Side-chain substitutions in a minibinder against an Algoriphagus OmpA family protein

The target is an OmpA family protein from Algoriphagus.

Target sequence: MSNFLKKNPGVRVEIKGYADELGPEDYNMKLSENRAKSVYDILVASGVDASRLSYKGYGEDTSANKSSADARQMARRASFEVK

Starting binder sequence: QKKKKKKKKLNEEEVEELLEEYAELIAQVIKEILANGGVSEETLDALKKRFEEVAPEVEVVVYVQFKENRVEVGIKIRDEDGDDFILIINIKLE

The predicted pose of the binder on its target:
């Protein structure tokens, strides 16, 4: 259990979308934004406080690719993980 | 997408449907963190069970990672050539 983020009205939720499809970067940017928006809408519909939510698409963010390399070694099949 | 590999790859509509299912599951984690500053093992166990019920024929990873100053929730869908990060949700102080 994490006590790191105690009840604090300053806590925010950032939704970051990514896409690495074949095609030009502007396509991936738009796709990533659409993915983030879809999740944003669902979180609001599920009762998450919209005033604390934001979303943005990032296209092919290389930082996400590096993180994915590490997770890839651990998650070669469908899995749910808590770290 | 010029070559199909041996594994199934989701089209954009199928990805959207998976994102909807997983986002509803993740919403409970987010609401608990916003309300309590953390998430219970009971909620994580329920999320794991629901993930297993929704698990498609493709490789999918859903993770919750506790870091020093934030909680990160991610959804990754893997195609035949590697990971395709779909979504990262950061819950942190601004």

Every structure and every effect on binding described here is a computed prediction, not a measurement.

1. The first variant puts Lys9Tyr and Ile91Gln into the starting binder, and computed binding falls sharply. Originally, loop residue Lys9 forms a salt bridge with target Glu21, and Ile91 on strand 3 rests against target Val13. The variant cannot be placed reliably, so lost charge pairing and lost hydrophobic contact are only plausible causes. The starting design remains the incumbent.

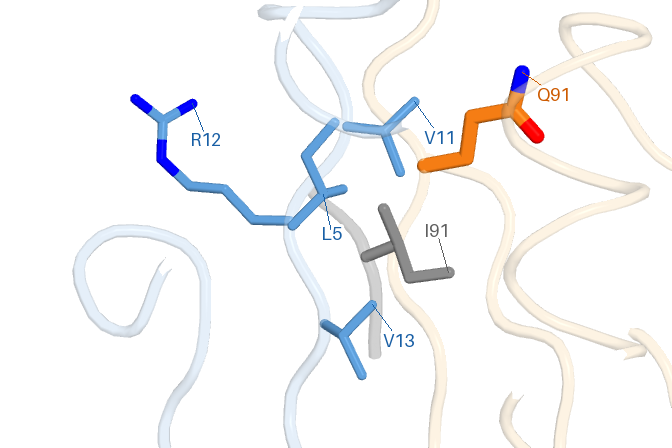
Ile91Gln beside target Val11, Arg12 and Val13, with the old side chain gray, the new one orange and target residues blue. Throughout, dashed lines are the polar contacts of just the one model drawn; the discussion ignores those that don't recur across predictions.

2. Glu12Lys with Asn90Pro is predicted to be strongly deleterious. In the incumbent, Glu12 on helix 1 hydrogen-bonds to target Tyr27 and contacts target Leu31, while Asn90 on strand 3 pairs its backbone with target Glu14. No dependable arrangement emerges for the variant. Proline lacks an amide hydrogen and may break the strand pairing, though the charge reversal could also contribute.

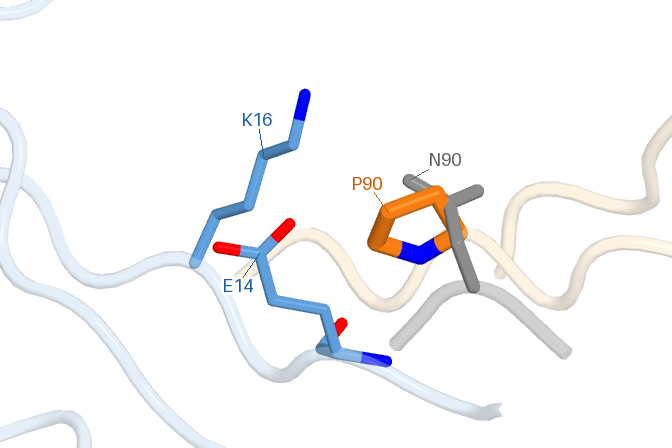
Asn90Pro with target Glu14 and Lys16.

3. Arg70Ala and Phe85Pro together are predicted to be neutral, and the incumbent stays. Position 70 on strand 2 only grazes target Phe4 with either side chain. On strand 3, proline keeps the phenylalanine's contact with target Tyr18 but loses target Ala64, suggesting that the aromatic ring is dispensable in this setting.

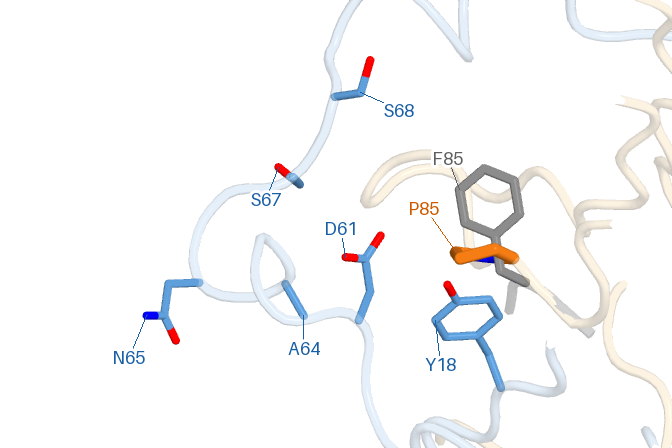
Phe85Pro near target Tyr18, Ala64 and Asn65.

4. The variant carrying Val60Asn and Asn90His ranks lower. His90 preserves the backbone bond to target Glu14 and adds a hydrogen bond to target Lys16, while position 60 on strand 1 stays marginal. However, the binder moves and loses hydrophobic contacts with target Val13, Phe80 and Val82, which may outweigh the new bond.

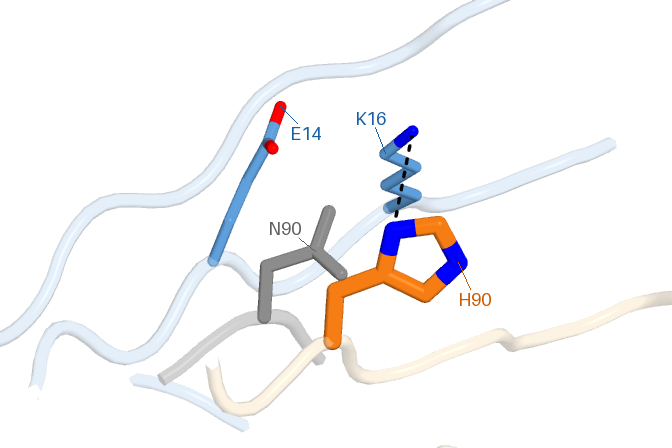
Asn90His with target Glu14 and Lys16.

5. With Leu34Ile and Phe66Tyr, computed binding goes down. Leu34 on helix 1 lies against target Val11 and Val13, whereas isoleucine makes only glancing contacts here. On strand 1, Tyr66 still meets target Lys83 but lacks the phenylalanine's backbone bond to it. Binder Ile30 also leaves target Val13 and Val48, so looser helix packing is a possible cause.

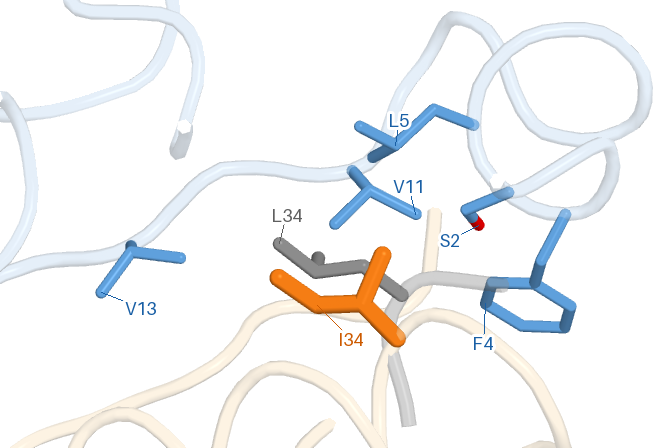
Leu34Ile near target Leu5, Val11 and Val13, with the old binder superimposed on the new pose.

6. Combining Ile33Ser and Phe66Glu has a large negative predicted effect. Ile33 on helix 1 brushes target Leu5, and Phe66 engages target Ser2 and Lys83, but neither replacement holds a lasting contact. Both trade hydrophobic surface for polarity, which may explain why the binder shifts and loses its packing against target Val82.

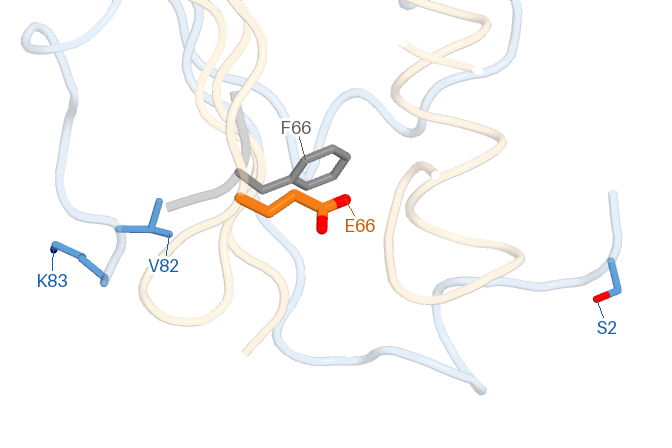
Phe66Glu with target Ser2, Val82 and Lys83.

7. Leu34Ile, Ala35Ile and Val58Ala give a variant that ranks higher and becomes the incumbent. In the repositioned binder, Ile34 keeps target Val11 and exchanges target Val13 for Arg52. Neighboring Ile35 loses the alanine's faint contact with target Lys7, and loop residue Ala58 just reaches target Lys83. These contacts do not readily explain the gain, and no single substitution can claim it.

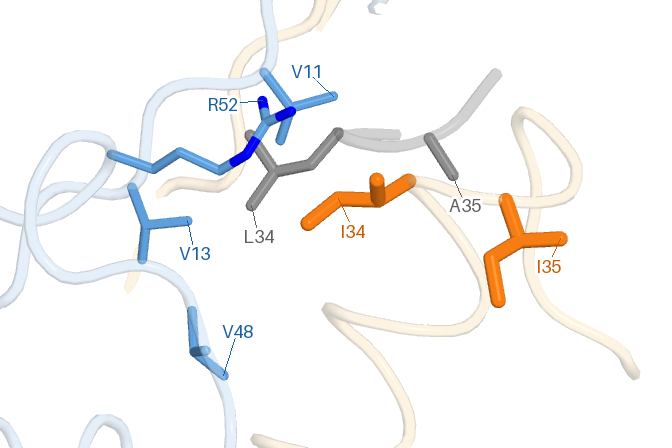
Leu34Ile and Ala35Ile near target Val11, Val13, Val48 and Arg52.

8. Ile88Val and Ile89Val, both on strand 3, are predicted to be beneficial. Val88 retains the backbone bond to target Lys16 and the contact with target Tyr18, and adds target Asn65. Val89 sits more loosely against target Ile15 than isoleucine does. Smaller beta-branched side chains may let the strand settle differently while preserving its pairing. Both are carried forward in the new incumbent.

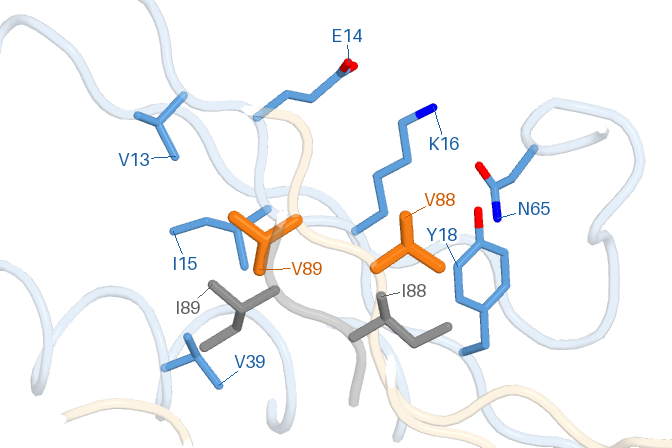
Ile88Val and Ile89Val with target Ile15, Lys16, Tyr18 and Asn65.

9. With Val62Ser, Ile86Glu and Asn90Thr, the design is expected to be a much weaker binder. Position 62 on strand 1 remains peripheral, and positions 86 and 90 keep their backbone bonds to target Tyr18 and Glu14. Glu86 now lies against that tyrosine, possibly at a cost in desolvating its charge, and binder Glu12 leaves target Leu31.

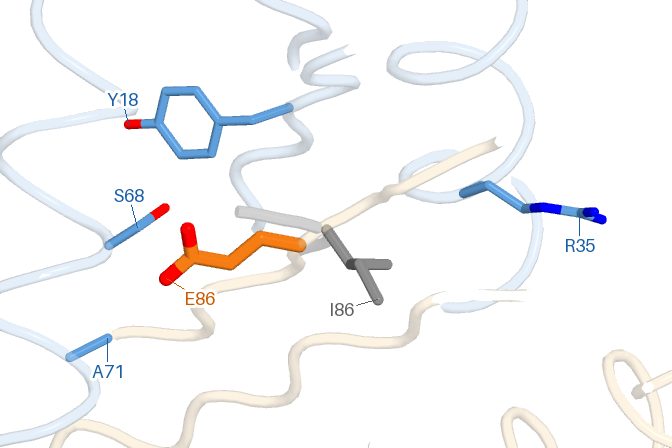
Ile86Glu near target Tyr18, Arg35 and Ser68.

10. The predicted effect of Ile77Phe with Asp84Ile is negative. Position 77 on strand 2 has no persistent target partner before or after. On strand 3, Ile84 replaces a like-charge approach to target Asp20 with a packing contact. That looks favorable, so the contacts leave the result unexplained.

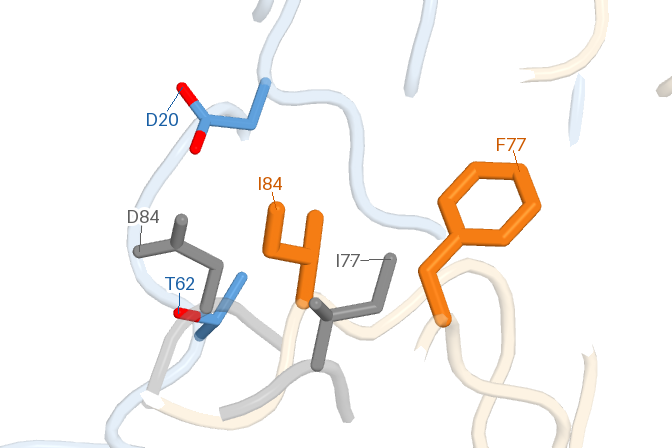
Asp84Ile and Ile77Phe with target Asp20 and Thr62.

11. Lys76Ile paired with Ile86Glu ranks far lower. Position 76 on strand 2, previously unengaged, now meets target Arg72, and Glu86 adds a salt bridge to that arginine and a hydrogen bond to target Ser68. Meanwhile helix 1 loses contacts with target Leu31 and Arg52. Attractive local bonds apparently fail to compensate for the overall rearrangement.

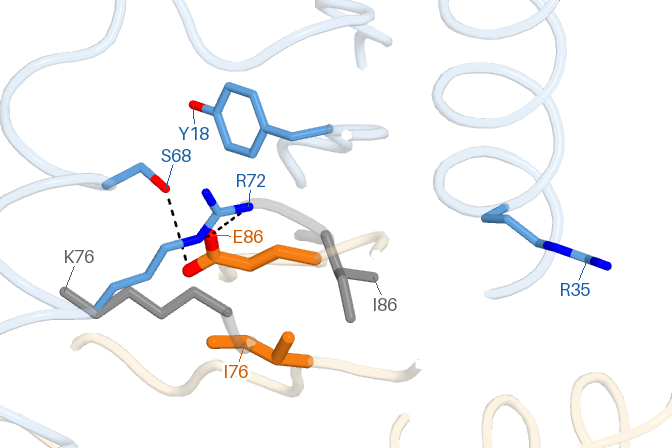
Ile86Glu and Lys76Ile with target Tyr18, Ser68 and Arg72.

12. Tyr63Trp and Gln65Asp, both on strand 1, lower computed binding. The original residues skim target Met74 and Asp70, respectively, and their replacements make no sustained contact. Asp65 might be repelled by target Asp70, but the binder also moves, separating its Leu19 from target Arg35 and its Glu12 from target Leu31.

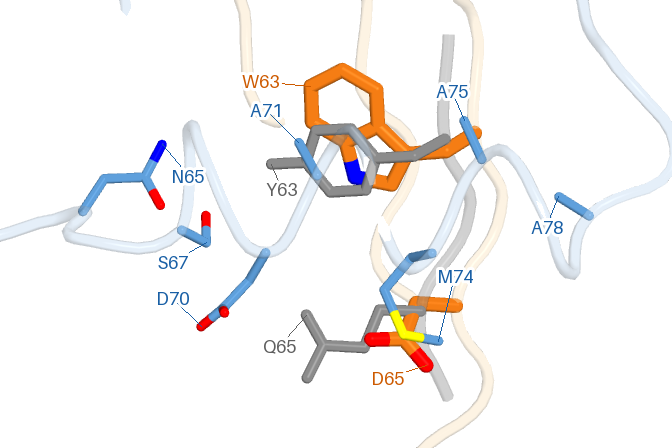
Tyr63Trp and Gln65Asp near target Asp70, Ala71 and Met74.

13. The combination of Tyr63Trp, Leu87Val and Asn90Thr is predicted to be deleterious. Trp63 reaches target Ala71, Val87 adds target Arg35 to the leucine's contact with target Val39, and Thr90 keeps the backbone pairing. The cost may lie in helix 1, where Leu19 parts from target Val39 and Glu12 from target Leu31.

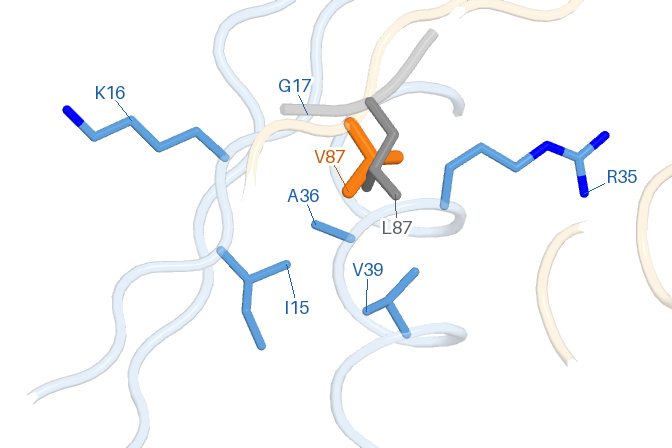
Leu87Val with target Ile15, Arg35 and Val39.

14. When Tyr63Trp, Ile86Glu and Glu94Asn are introduced together, computed binding drops steeply. Trp63 contacts target Arg72, Glu86 forms a salt bridge with it, and terminal Asn94 turns a slight contact with target Gly10 into a backbone bond. These gains again accompany a displaced binder, whose lost helix contacts with target Leu31 and Gly47 may matter more.

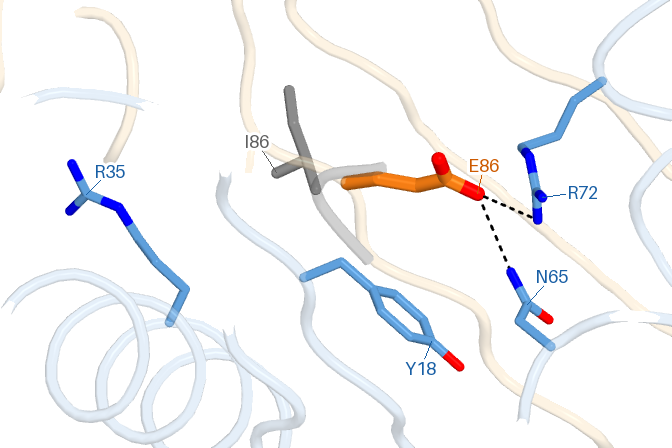
Ile86Glu with target Tyr18, Arg35, Asn65 and Arg72.

15. Glu16Gln, Asp83Lys and Ile86Glu have a strongly negative predicted effect. Gln16 on helix 1 preserves the hydrogen bond to target Ser38, and position 83 on strand 3 gains a contact with target Glu21. Glu86 again lies against target Tyr18. Its recurrence in low-ranking variants makes it the leading suspect, although it is not isolated here.

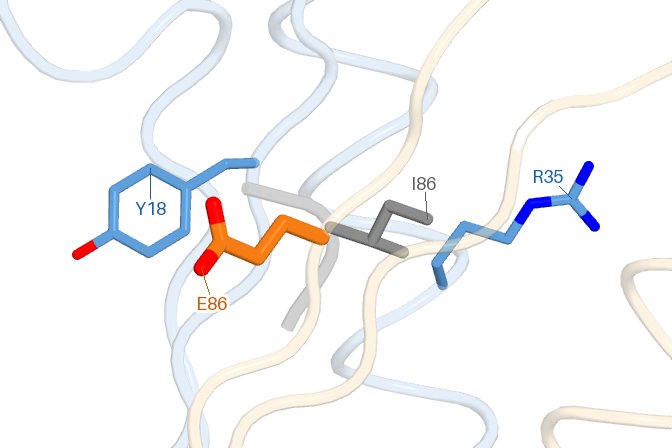
Ile86Glu beside target Tyr18 and Arg35.

16. A variant with Glu72Asp, Phe85Pro and Val88Gln is expected to bind far more weakly. Position 72 on strand 2 loses a light contact with target Asn65, while Pro85 keeps target Tyr18 and Thr62. Gln88 retains its backbone pairing and hydrogen-bonds to target Asn65, but gives up the valine's packing against target Tyr18. That loss may contribute, as may lost helix contacts with target Ile42 and Val48.

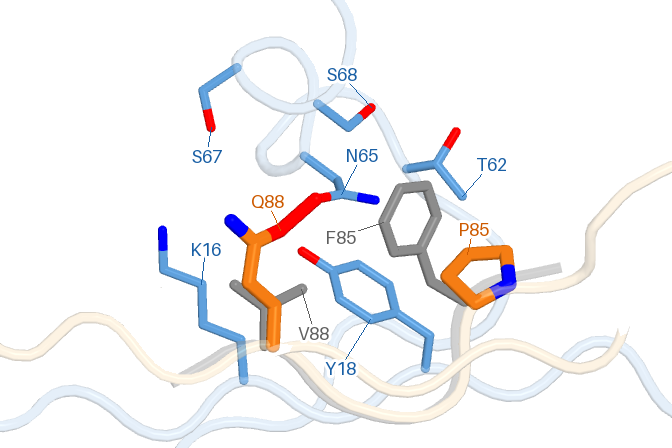
Val88Gln and Phe85Pro near target Lys16, Tyr18, Thr62 and Asn65.

17. Gln65Asp with Ile86Glu ranks below the incumbent. Position 65 loses its tenuous contact with target Asp70, and Glu86 keeps just the backbone bond to target Tyr18. Burial of the charge against that ring therefore cannot explain every Glu86 variant. What they do share includes a shift that takes binder Glu12 away from target Leu31.

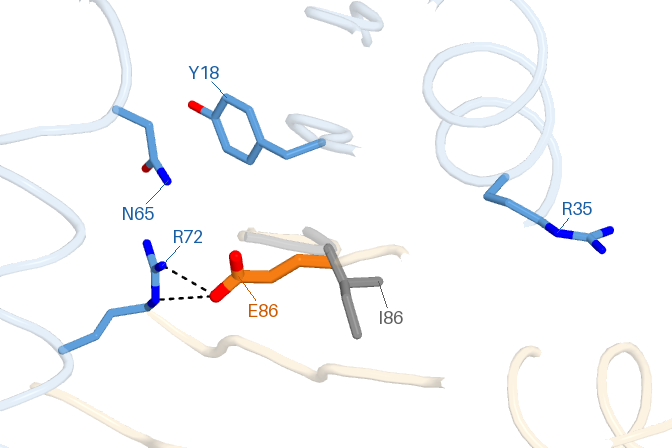
Ile86Glu among target Tyr18, Arg35, Asn65 and Arg72.

18. For Tyr63Trp and Glu94Asn, computed binding goes down. Position 63 trades a marginal contact with target Met74 for one with target Glu81, Asn94 bonds to the backbone of target Gly10, and binder Ile30 loses target Leu43. Variant 14 differs only by also carrying Ile86Glu and fares worse, which points to a separate penalty from that glutamate.

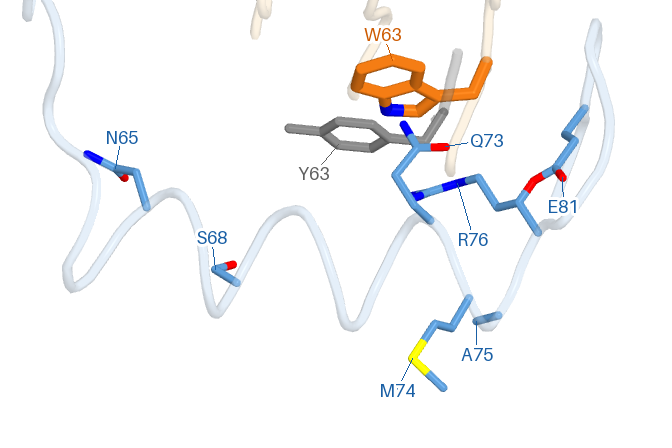
Tyr63Trp near target Met74, Ala75 and Glu81.

19. Lys4Tyr with Asp84Ile is predicted to be strongly deleterious. Neither residue at loop position 4 engages the target consistently, and Ile84 removes the like charge near target Asp20 while hardly reaching it. Binder Lys31 loses target Gly47, but such modest changes do not account for so large a fall.

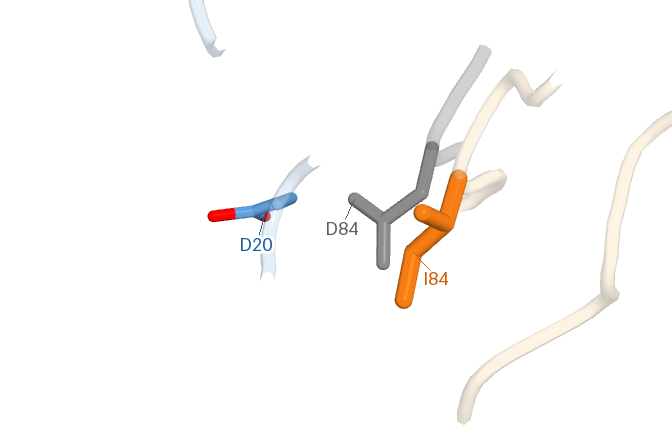
Asp84Ile beside target Asp20.

The best design overall is variant 8, which carries Leu34Ile, Ala35Ile, Val58Ala, Ile88Val and Ile89Val. It ranks far higher than the starting design, and its interface is predicted with confidence.

Final binder sequence: QKKKKKKKKLNEEEVEELLEEYAELIAQVIKEIIINGGVSEETLDALKKRFEEVAPEAEVVVYVQFKENRVEVGIKIRDEDGDDFILVVNIKLE

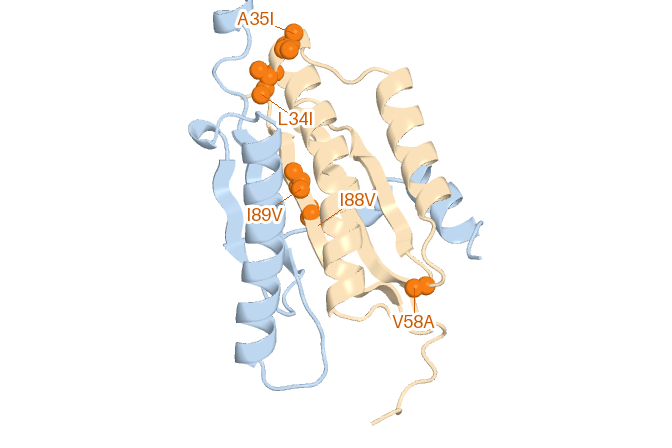
The whole final complex, with the target pale blue, the binder pale orange and side chains that differ from the start as orange spheres.

The predictions favor a binder that pairs a strand with the target's sheet and lays a helix alongside. Binder positions 86, 88, 90 and 92 make backbone bonds to target Tyr18, Lys16, Glu14 and Arg12, respectively, and so call for residues that support strand pairing. The favored side chains on this strand are largely hydrophobic: isoleucine at 86, valines together at 88 and 89, Leu87 against target Val39 and Ile91 against target Val13. Binder Lys92 adds a salt bridge to target Glu14.

On helix 1, the favored design sets nonpolar Leu19, Ala23, Ile30 and Ile34 against a target surface that includes Val11, Val13, Val39, Ile42, Leu43 and Val48. Polar residues complete the fit, with binder Glu12 pairing with target Arg35 beside Leu31, Glu16 bonding to target Ser38, and Lys31 bonding to the backbone of target Ser46.

The predictions argue most clearly against glutamate at binder position 86. Variants with proline at 90, glutamine at 88 or 91, tryptophan at 63, aspartate at 65 or isoleucine at 84 also rank lower, though each substitution appears only alongside others. A new salt bridge or hydrogen bond is no assurance of better computed binding, particularly when the helix loses its packing in exchange.